A binder for this site must cover exposed aromatic and aliphatic side chains while accommodating the acidic and basic groups among them. The surface, built from strands and their adjoining loops, belongs to a VOC family protein from Halobacillus.

Target sequence: MFHHVGIEVFDVKQAERFYVSILGFSVVRRLEWADERIVFLTKAECTIELVQPKDRRPQGVHFAIEVQDLTAKIQEIKNRGLSIYEGPYSVAGLEVVYYQGPNKEIIEFVQRL

Starting minibinder, 82 residues: MTEAERKAILKRQILQLLDLITKNANKIKMHAGKIREIVQAGGDSAEDIDQIYNHEEDIDVHGGLASTFIKYLRIDIDALAQ

This is the structural model for those sequences.
């Protein structure tokens, strides 16, 4: 079954650059409707739908991505120019870290302990 | 790991989560107060509305973080109860 998270953004081209260049996603498809622009991104089994509404302010979102090696992911993102927003923390049987995207979205990376 | 060591780790994690929840609640309260100040002063200019949106968006950010930490808190509490 196909599964995704939707993220509303002010500027879909800016957001696409962030998820591709910083987080390593690939573009699957771009769509334009009368009232919004949409970009589908994928990495491994994670699919993101970026939605730019034309006539209203976008709504924020918080989502999590599981990784096998959180320390390596932190270093990868640092090398691509983004600092940690908050963490890392060891809680709930997890190691977690938080980043903030260009539309204030909170992106959690999670490693199971 | 001993039972005592396991419980000590869980208690430490619970206290950390409580601090994180409190930190985010304080941010929500602060931003809500900023919106209240603008509205009570009669502010409705374009600049005022932009400021209100920015504070509301920060409330959404900290609300989401608080919600996540509350879910993690329940997991650690359940583990402690084992």
């Amino acid at each position: 079954m196909f599964h995704h998270v939707g993220i509303e953004v002010f500027d879909v081209k800016q957001a696409e650059r962030f998820y591709v260049s910083i987080l390593g996603f690939s573009v699957v498809r771009r769509l334009e409707w009368a009232d919004e622009r949409i970009v589908f991104l994928t990495k491994a089994e994670c699919t993101i739908e970026l939605v730019q509404p034309k006539d209203r302010r976008p709504q924020g979102v918080h989502f999590a991505i599981e990784v096998q090696d959180l320390t390596a992911k932190i270093q990868e993102i640092k090398n691509r120019g983004l600092s940690i927003y908050e963490g890392p923390y060891s809680v709930a049987g997890l190691e977690v870290v938080y980043y903030q995207g260009p539309n204030k979205e909170i992106i959690e990376f999670v490693q199971r302990l | 790991m001993t039972e005592a060591e396991r419980k000590a780790i869980l208690k430490r994690q619970i206290l950390q989560l409580l601090d994180l929840i409190t930190k985010n609640a304080n941010k929500i309260k602060m931003h809500a107060g900023k919106i209240r100040e603008i509205v009570q002063a009669g502010g409705d200019s374009a600049e005022d509305i932009d400021q209100i949106y920015n504070h509301e968006e920060d409330i959404d950010v900290h609300g989401g973080l608080a919600s996540t930490f509350i879910k993690y808190l329940r997991i650690d509490i359940d583990a402690l109860a084992q």

All structures and binding effects here are computed rather than measured, so they may be mistaken. The binder meets the target with helices 1 and 2. Each mutant is made from, and compared with, the best design so far, called the template.

On helix 2, E57 forms salt bridges with target R57 and K104, L65 rests on target Y98, and Y72 covers target V91, A92, L94 and V96 while hydrogen-bonding to E108. Would E57V/L65N/Y72E bind better or worse?

Far worse, in the prediction, with no reliable placement on the target. Lost charge pairs and lost nonpolar cover could both contribute.

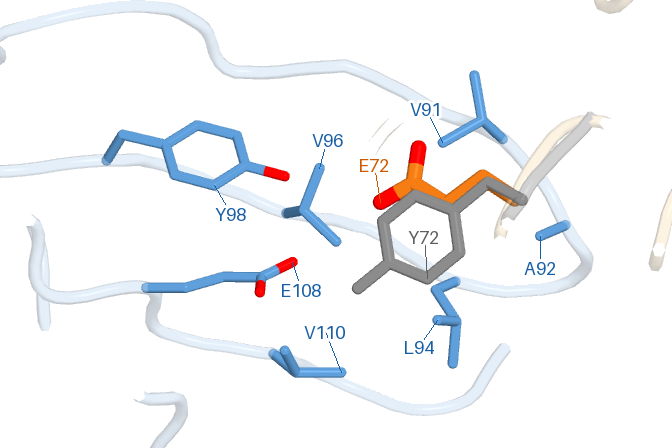
Y72E is overlaid on the template's pose near target V91, L94 and E108, with the old side chain gray, the new one orange and target residues blue. The close-ups each come from a single predicted structure, whose polar contacts are dashed; some don't hold up in repeat predictions, and the text doesn't count them.

Binder Q51 has no lasting contact, N54 makes a backbone hydrogen bond with target K104, and T68 hydrogen-bonds to target H62. Is Q51K/N54D/T68R likely to harm binding?

No, it is predicted to be neutral. K51 stays free, while D54 and R68 form salt bridges with target K104 and E108, respectively. Trading one polar contact for another may yield little.

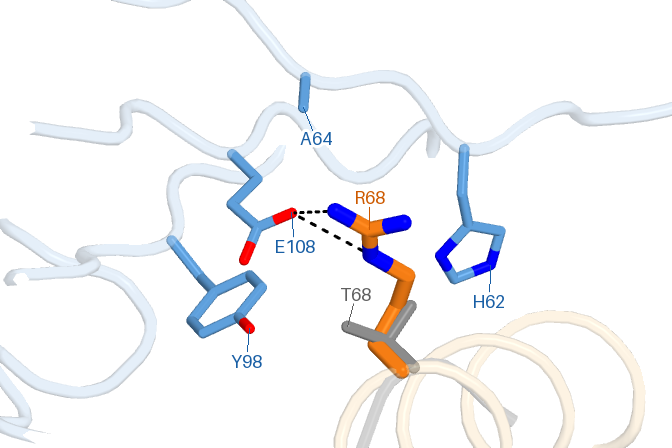
T68R is shown with target H62, Y98 and E108.

N24, on helix 1, makes no steady contact with the target. Would N24D improve the design?

No, it is a large predicted setback, leaving no dependable pose. The contacts do not explain why.

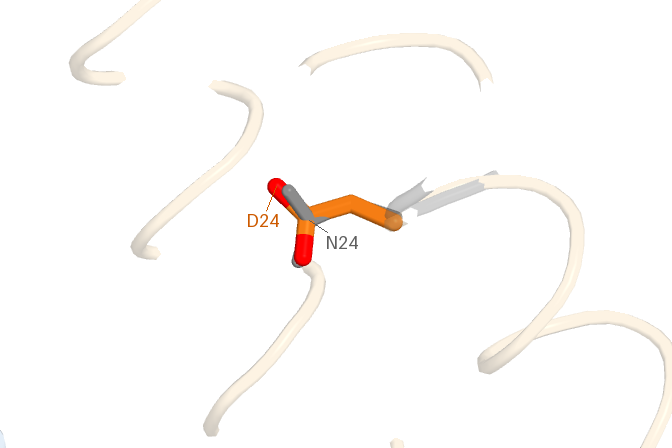
N24D is overlaid on the template's pose, with no target residue near enough to draw.

G64, on helix 2, only grazes target H62, while N54 and T68 still hydrogen-bond with target K104 and H62. Does N54D/G64Y/T68R bind more tightly?

Yes, far more tightly as modelled, and it becomes the template. Y64 lies against target H62 and I106, D54 and R68 pair with target K104 and E108, and binder D60 gains a hydrogen bond to target H62. Since N54D/T68R changes little alongside Q51K, the ring filling space left by glycine is the likeliest cause, though it is not tested alone.

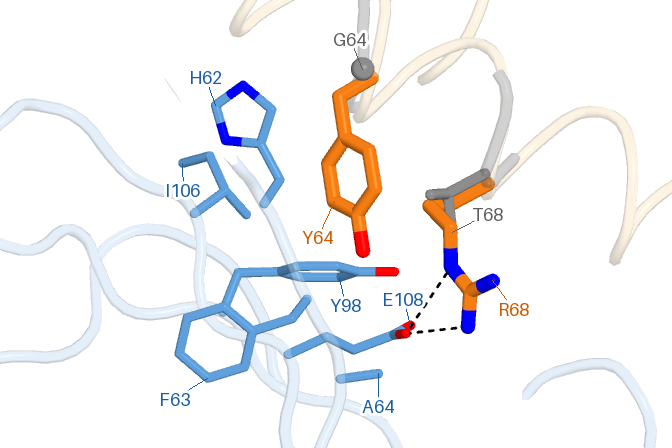
G64Y/T68R is shown with target H62, I106 and E108.

With binder Y64 now resting on target H62 and I106, is Y64W predicted to bind more strongly?

Yes, it appears to, and the swap is carried forward. W64 keeps both contacts and also reaches target F63, Y98 and E108. The larger indole probably covers this stretch of strands more completely.

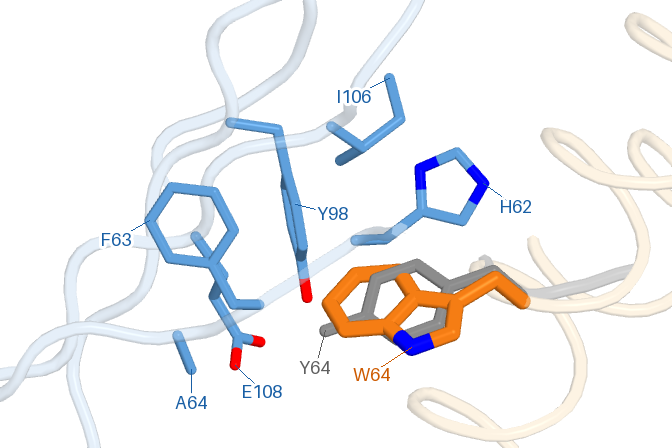
Y64W is shown with target H62, F63, Y98, I106 and E108.

K23, on helix 1, pairs with target E86. On helix 2, V61 touches target H62, K104 and I106, and L65 touches target Y98. Before K23R/V61I/L65V goes on an order sheet, does it hurt binding?

Yes, predicted binding suffers. R23 keeps its salt bridge, but I61 loses target H62 and V65 meets target I106 instead of Y98. Binder E57 gains a salt bridge to target K104, while binder D50 loses one to target R57 and D54 loses its backbone hydrogen bond. The reshaped side chains may seat helix 2 less well.

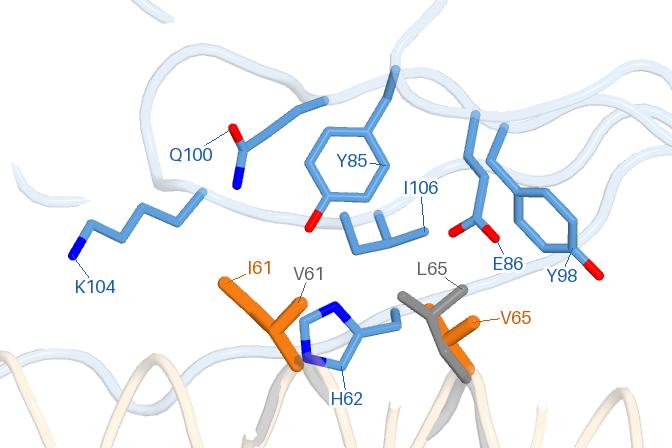
V61I/L65V is shown with target H62, Y98, K104 and I106.

L17, on helix 1, touches target V91, W64 spans the patch around target H62, and L65 meets target Y98. Would L17V/W64Y/L65W bind better or worse?

Far worse by computation, with no credible bound arrangement. W64Y undoes an earlier gain, and a shorter residue at 17 or crowding at 65 may add to the damage.

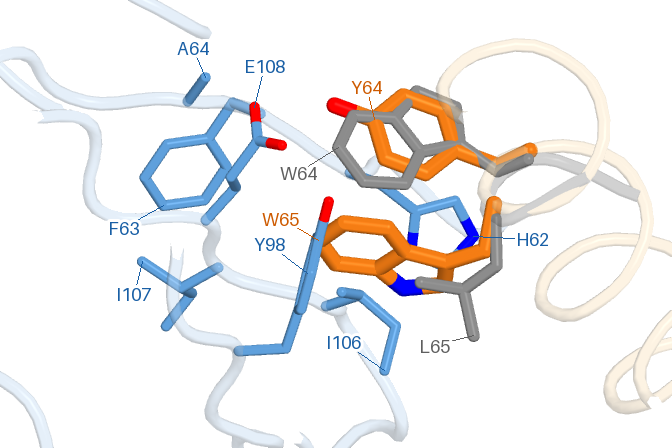
W64Y/L65W is overlaid on the template's pose near target H62, Y98 and I106.

I75, late in helix 2, leans on target A92. Is I75R likely to be harmful?

No, it is expected to be neutral, and the template stays. R75 touches target A92 and L94 and hydrogen-bonds to the A92 backbone, while binder Y72 gains packing against target E108. The cost of ordering a flexible arginine may cancel these additions.

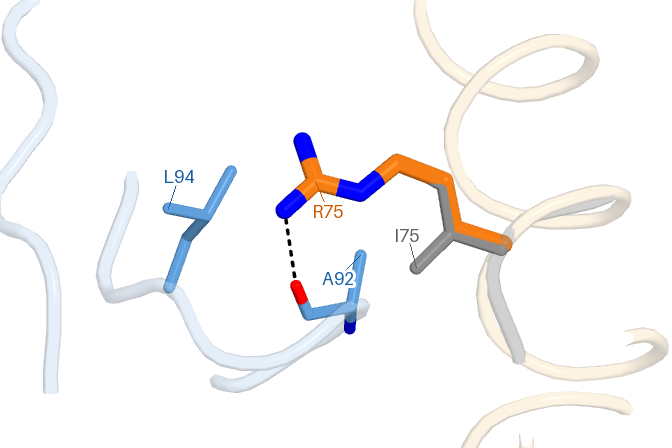
I75R is shown with target A92 and L94.

In this template, binder E57 forms a salt bridge with target R57. Would E57Q be an improvement?

No, the prediction is a lateral change. Q57 gives up the bridge and lies against target K104. That charge pair may be dispensable because binder D50 also engages target R57.

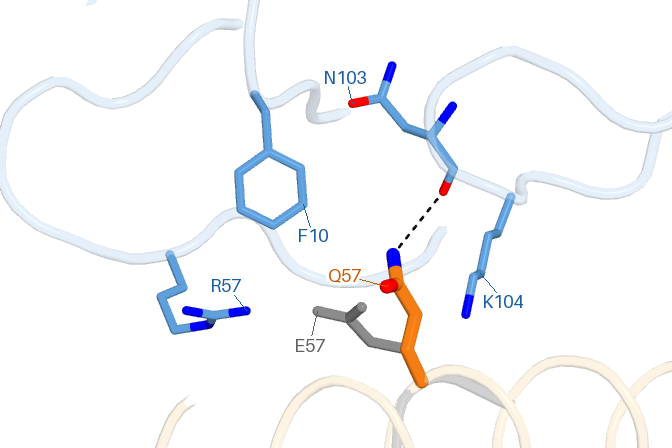
E57Q is shown with target R57 and K104.

Binder V61 nestles against target H62, K104 and I106. Does V61W bind more tightly?

No, much less tightly in the model. W61 reaches target Y85 and keeps K104 and I106, but loses H62. Although binder L65 gains target I106, D50 loses its bridge to target R57 and D54 both its bonds to target K104. The bulky ring probably displaces this part of the helix.

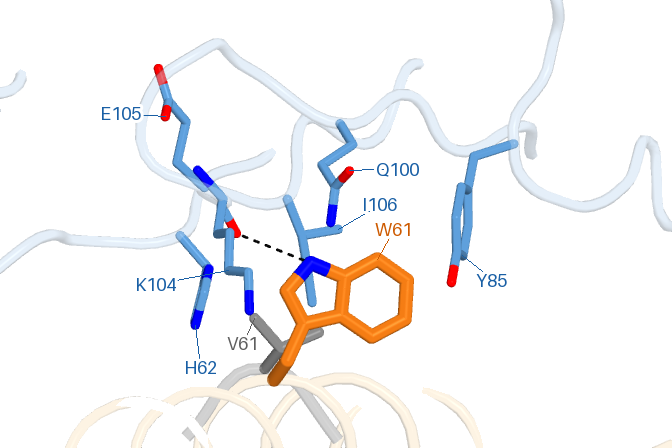
V61W is shown with target H62, Y85, K104 and I106.

Binder W64 covers target H62, F63, Y98, I106 and E108. Is W64Q predicted to bind more strongly?

No, it appears to bind far more weakly. Q64 touches the target's V61 and H62 and hydrogen-bonds to the H62 backbone, and binder D50 loses its salt bridge. A hydrogen bond seems a poor substitute for broad aromatic cover.

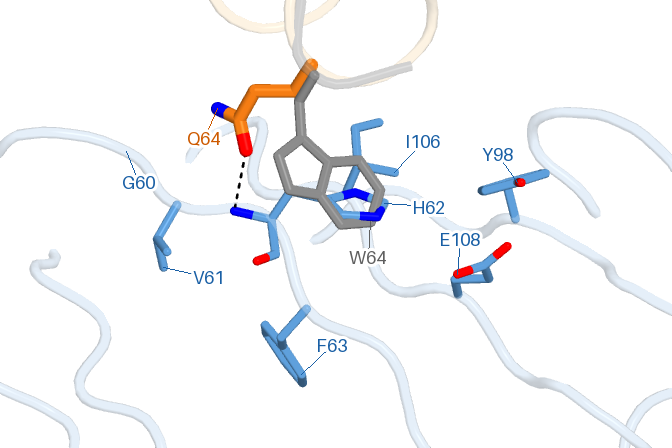
W64Q is shown with target V61, H62, Y98 and I106.

Binder Y72 lies across target V91, A92, L94 and V96 and hydrogen-bonds to E108. Before anyone orders Y72K, does it hurt binding?

Yes, computed binding weakens. K72 forms a salt bridge with target E108 and retains V91, A92 and V96, but loses L94. A slender charged chain probably shields this nonpolar patch less well than a ring.

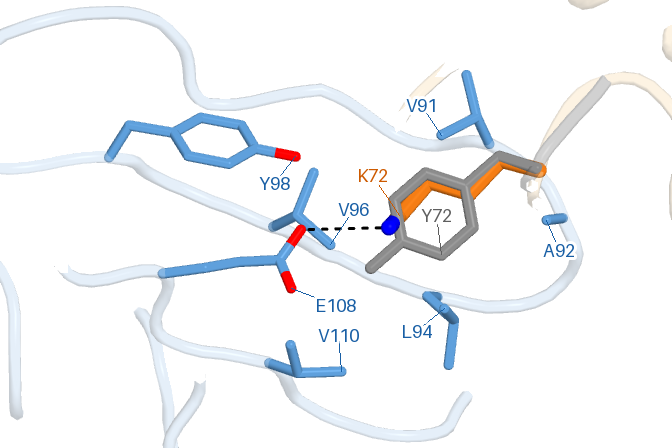
Y72K is shown with target V91, L94, V96 and E108.

Binder K23 pairs with target E86, Y53 lies along target R57, and L65 sits on target Y98. Would K23L/Y53L/L65Y bind better or worse?

Much worse, as predicted, and no trustworthy pose emerges. A lost salt bridge, a lost ring beside arginine and extra bulk at 65 are all plausible causes that this mutant cannot separate.

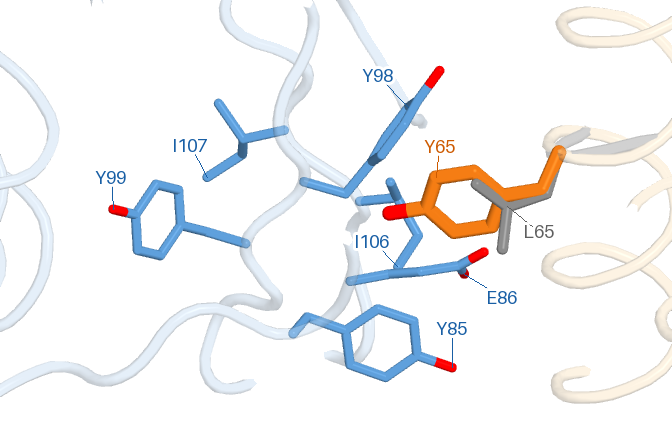
L65Y is overlaid on the template's pose near target Y85, E86 and Y98.

Q16, on helix 1, only brushes target Y89, S90 and V91. Is Q16T likely to do harm?

No, the modelled effect is neutral. T16 just skims target Y89, suggesting that this position contributes little.

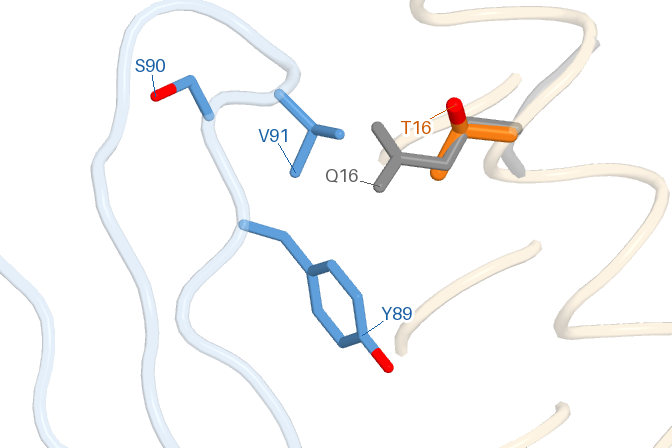
Q16T is shown with target Y89, S90 and V91.

L20, on helix 1, rests on target Y89, while binder Y53 and L65 meet target R57 and Y98. Would moving to L20K/Y53Q/L65E improve the design?

No, it is a severe computed setback, and the binder cannot be placed with confidence. Burying charges where leucines meet aromatic rings is probably costly, though Y53Q may share the blame.

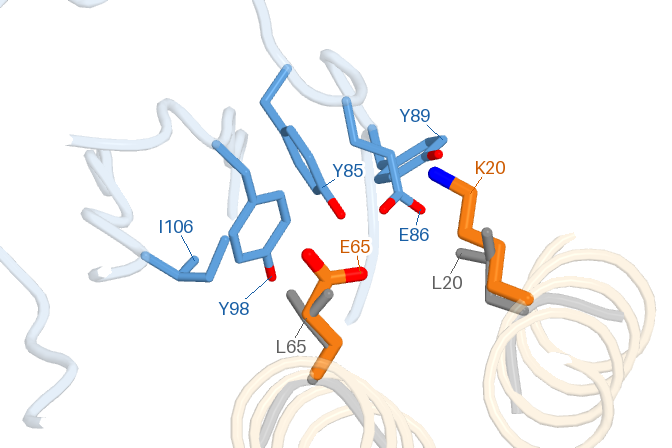
L20K/L65E is overlaid on the template's pose near target E86, Y89 and Y98.

The template still has Q16 at the fringe of target Y89, S90 and V91. Does Q16M bind more tightly?

No, about as tightly in the prediction, so it is not kept. M16 settles against target Y89, but the contact may be too peripheral to matter.

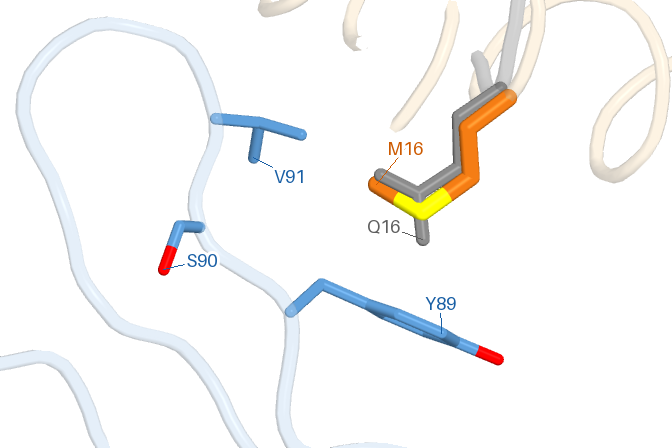
Q16M is shown with target Y89, S90 and V91.

The best design overall carries N54D/G64W/T68R. It is predicted to bind far better than the start, with a confidently modelled interface.

Final sequence: MTEAERKAILKRQILQLLDLITKNANKIKMHAGKIREIVQAGGDSAEDIDQIYDHEEDIDVHGWLASRFIKYLRIDIDALAQ

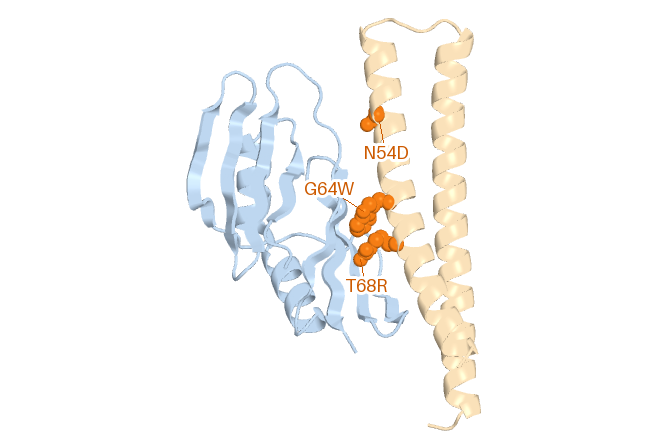
The final complex shows the target in pale blue and the binder in pale orange, with the N54D/G64W/T68R side chains as orange spheres.

What does this target want from a binder?

The predictions most clearly favor a large aromatic at binder position 64, preferably tryptophan, over target H62, F63, Y98 and I106. They also prefer compact valine at 61, and tyrosine over lysine at 72. Leucine is the safest choice at 65, since every mutant replacing it fares worse, though always with other swaps present. Thinner evidence of the same kind supports keeping binder L17, L20, K23 and Y53.

Around this core, the favored design sets acidic residues against target R57 and K104, and R68 against target E108, although extra salt bridges alone bring no evident gain. Binder positions 16, 57 and 75 tolerate the single swaps tried. The predictions argue against bulk at 61, glutamine at 64, charges in place of the nonpolar core contacts and, for reasons unexplained, aspartate at 24.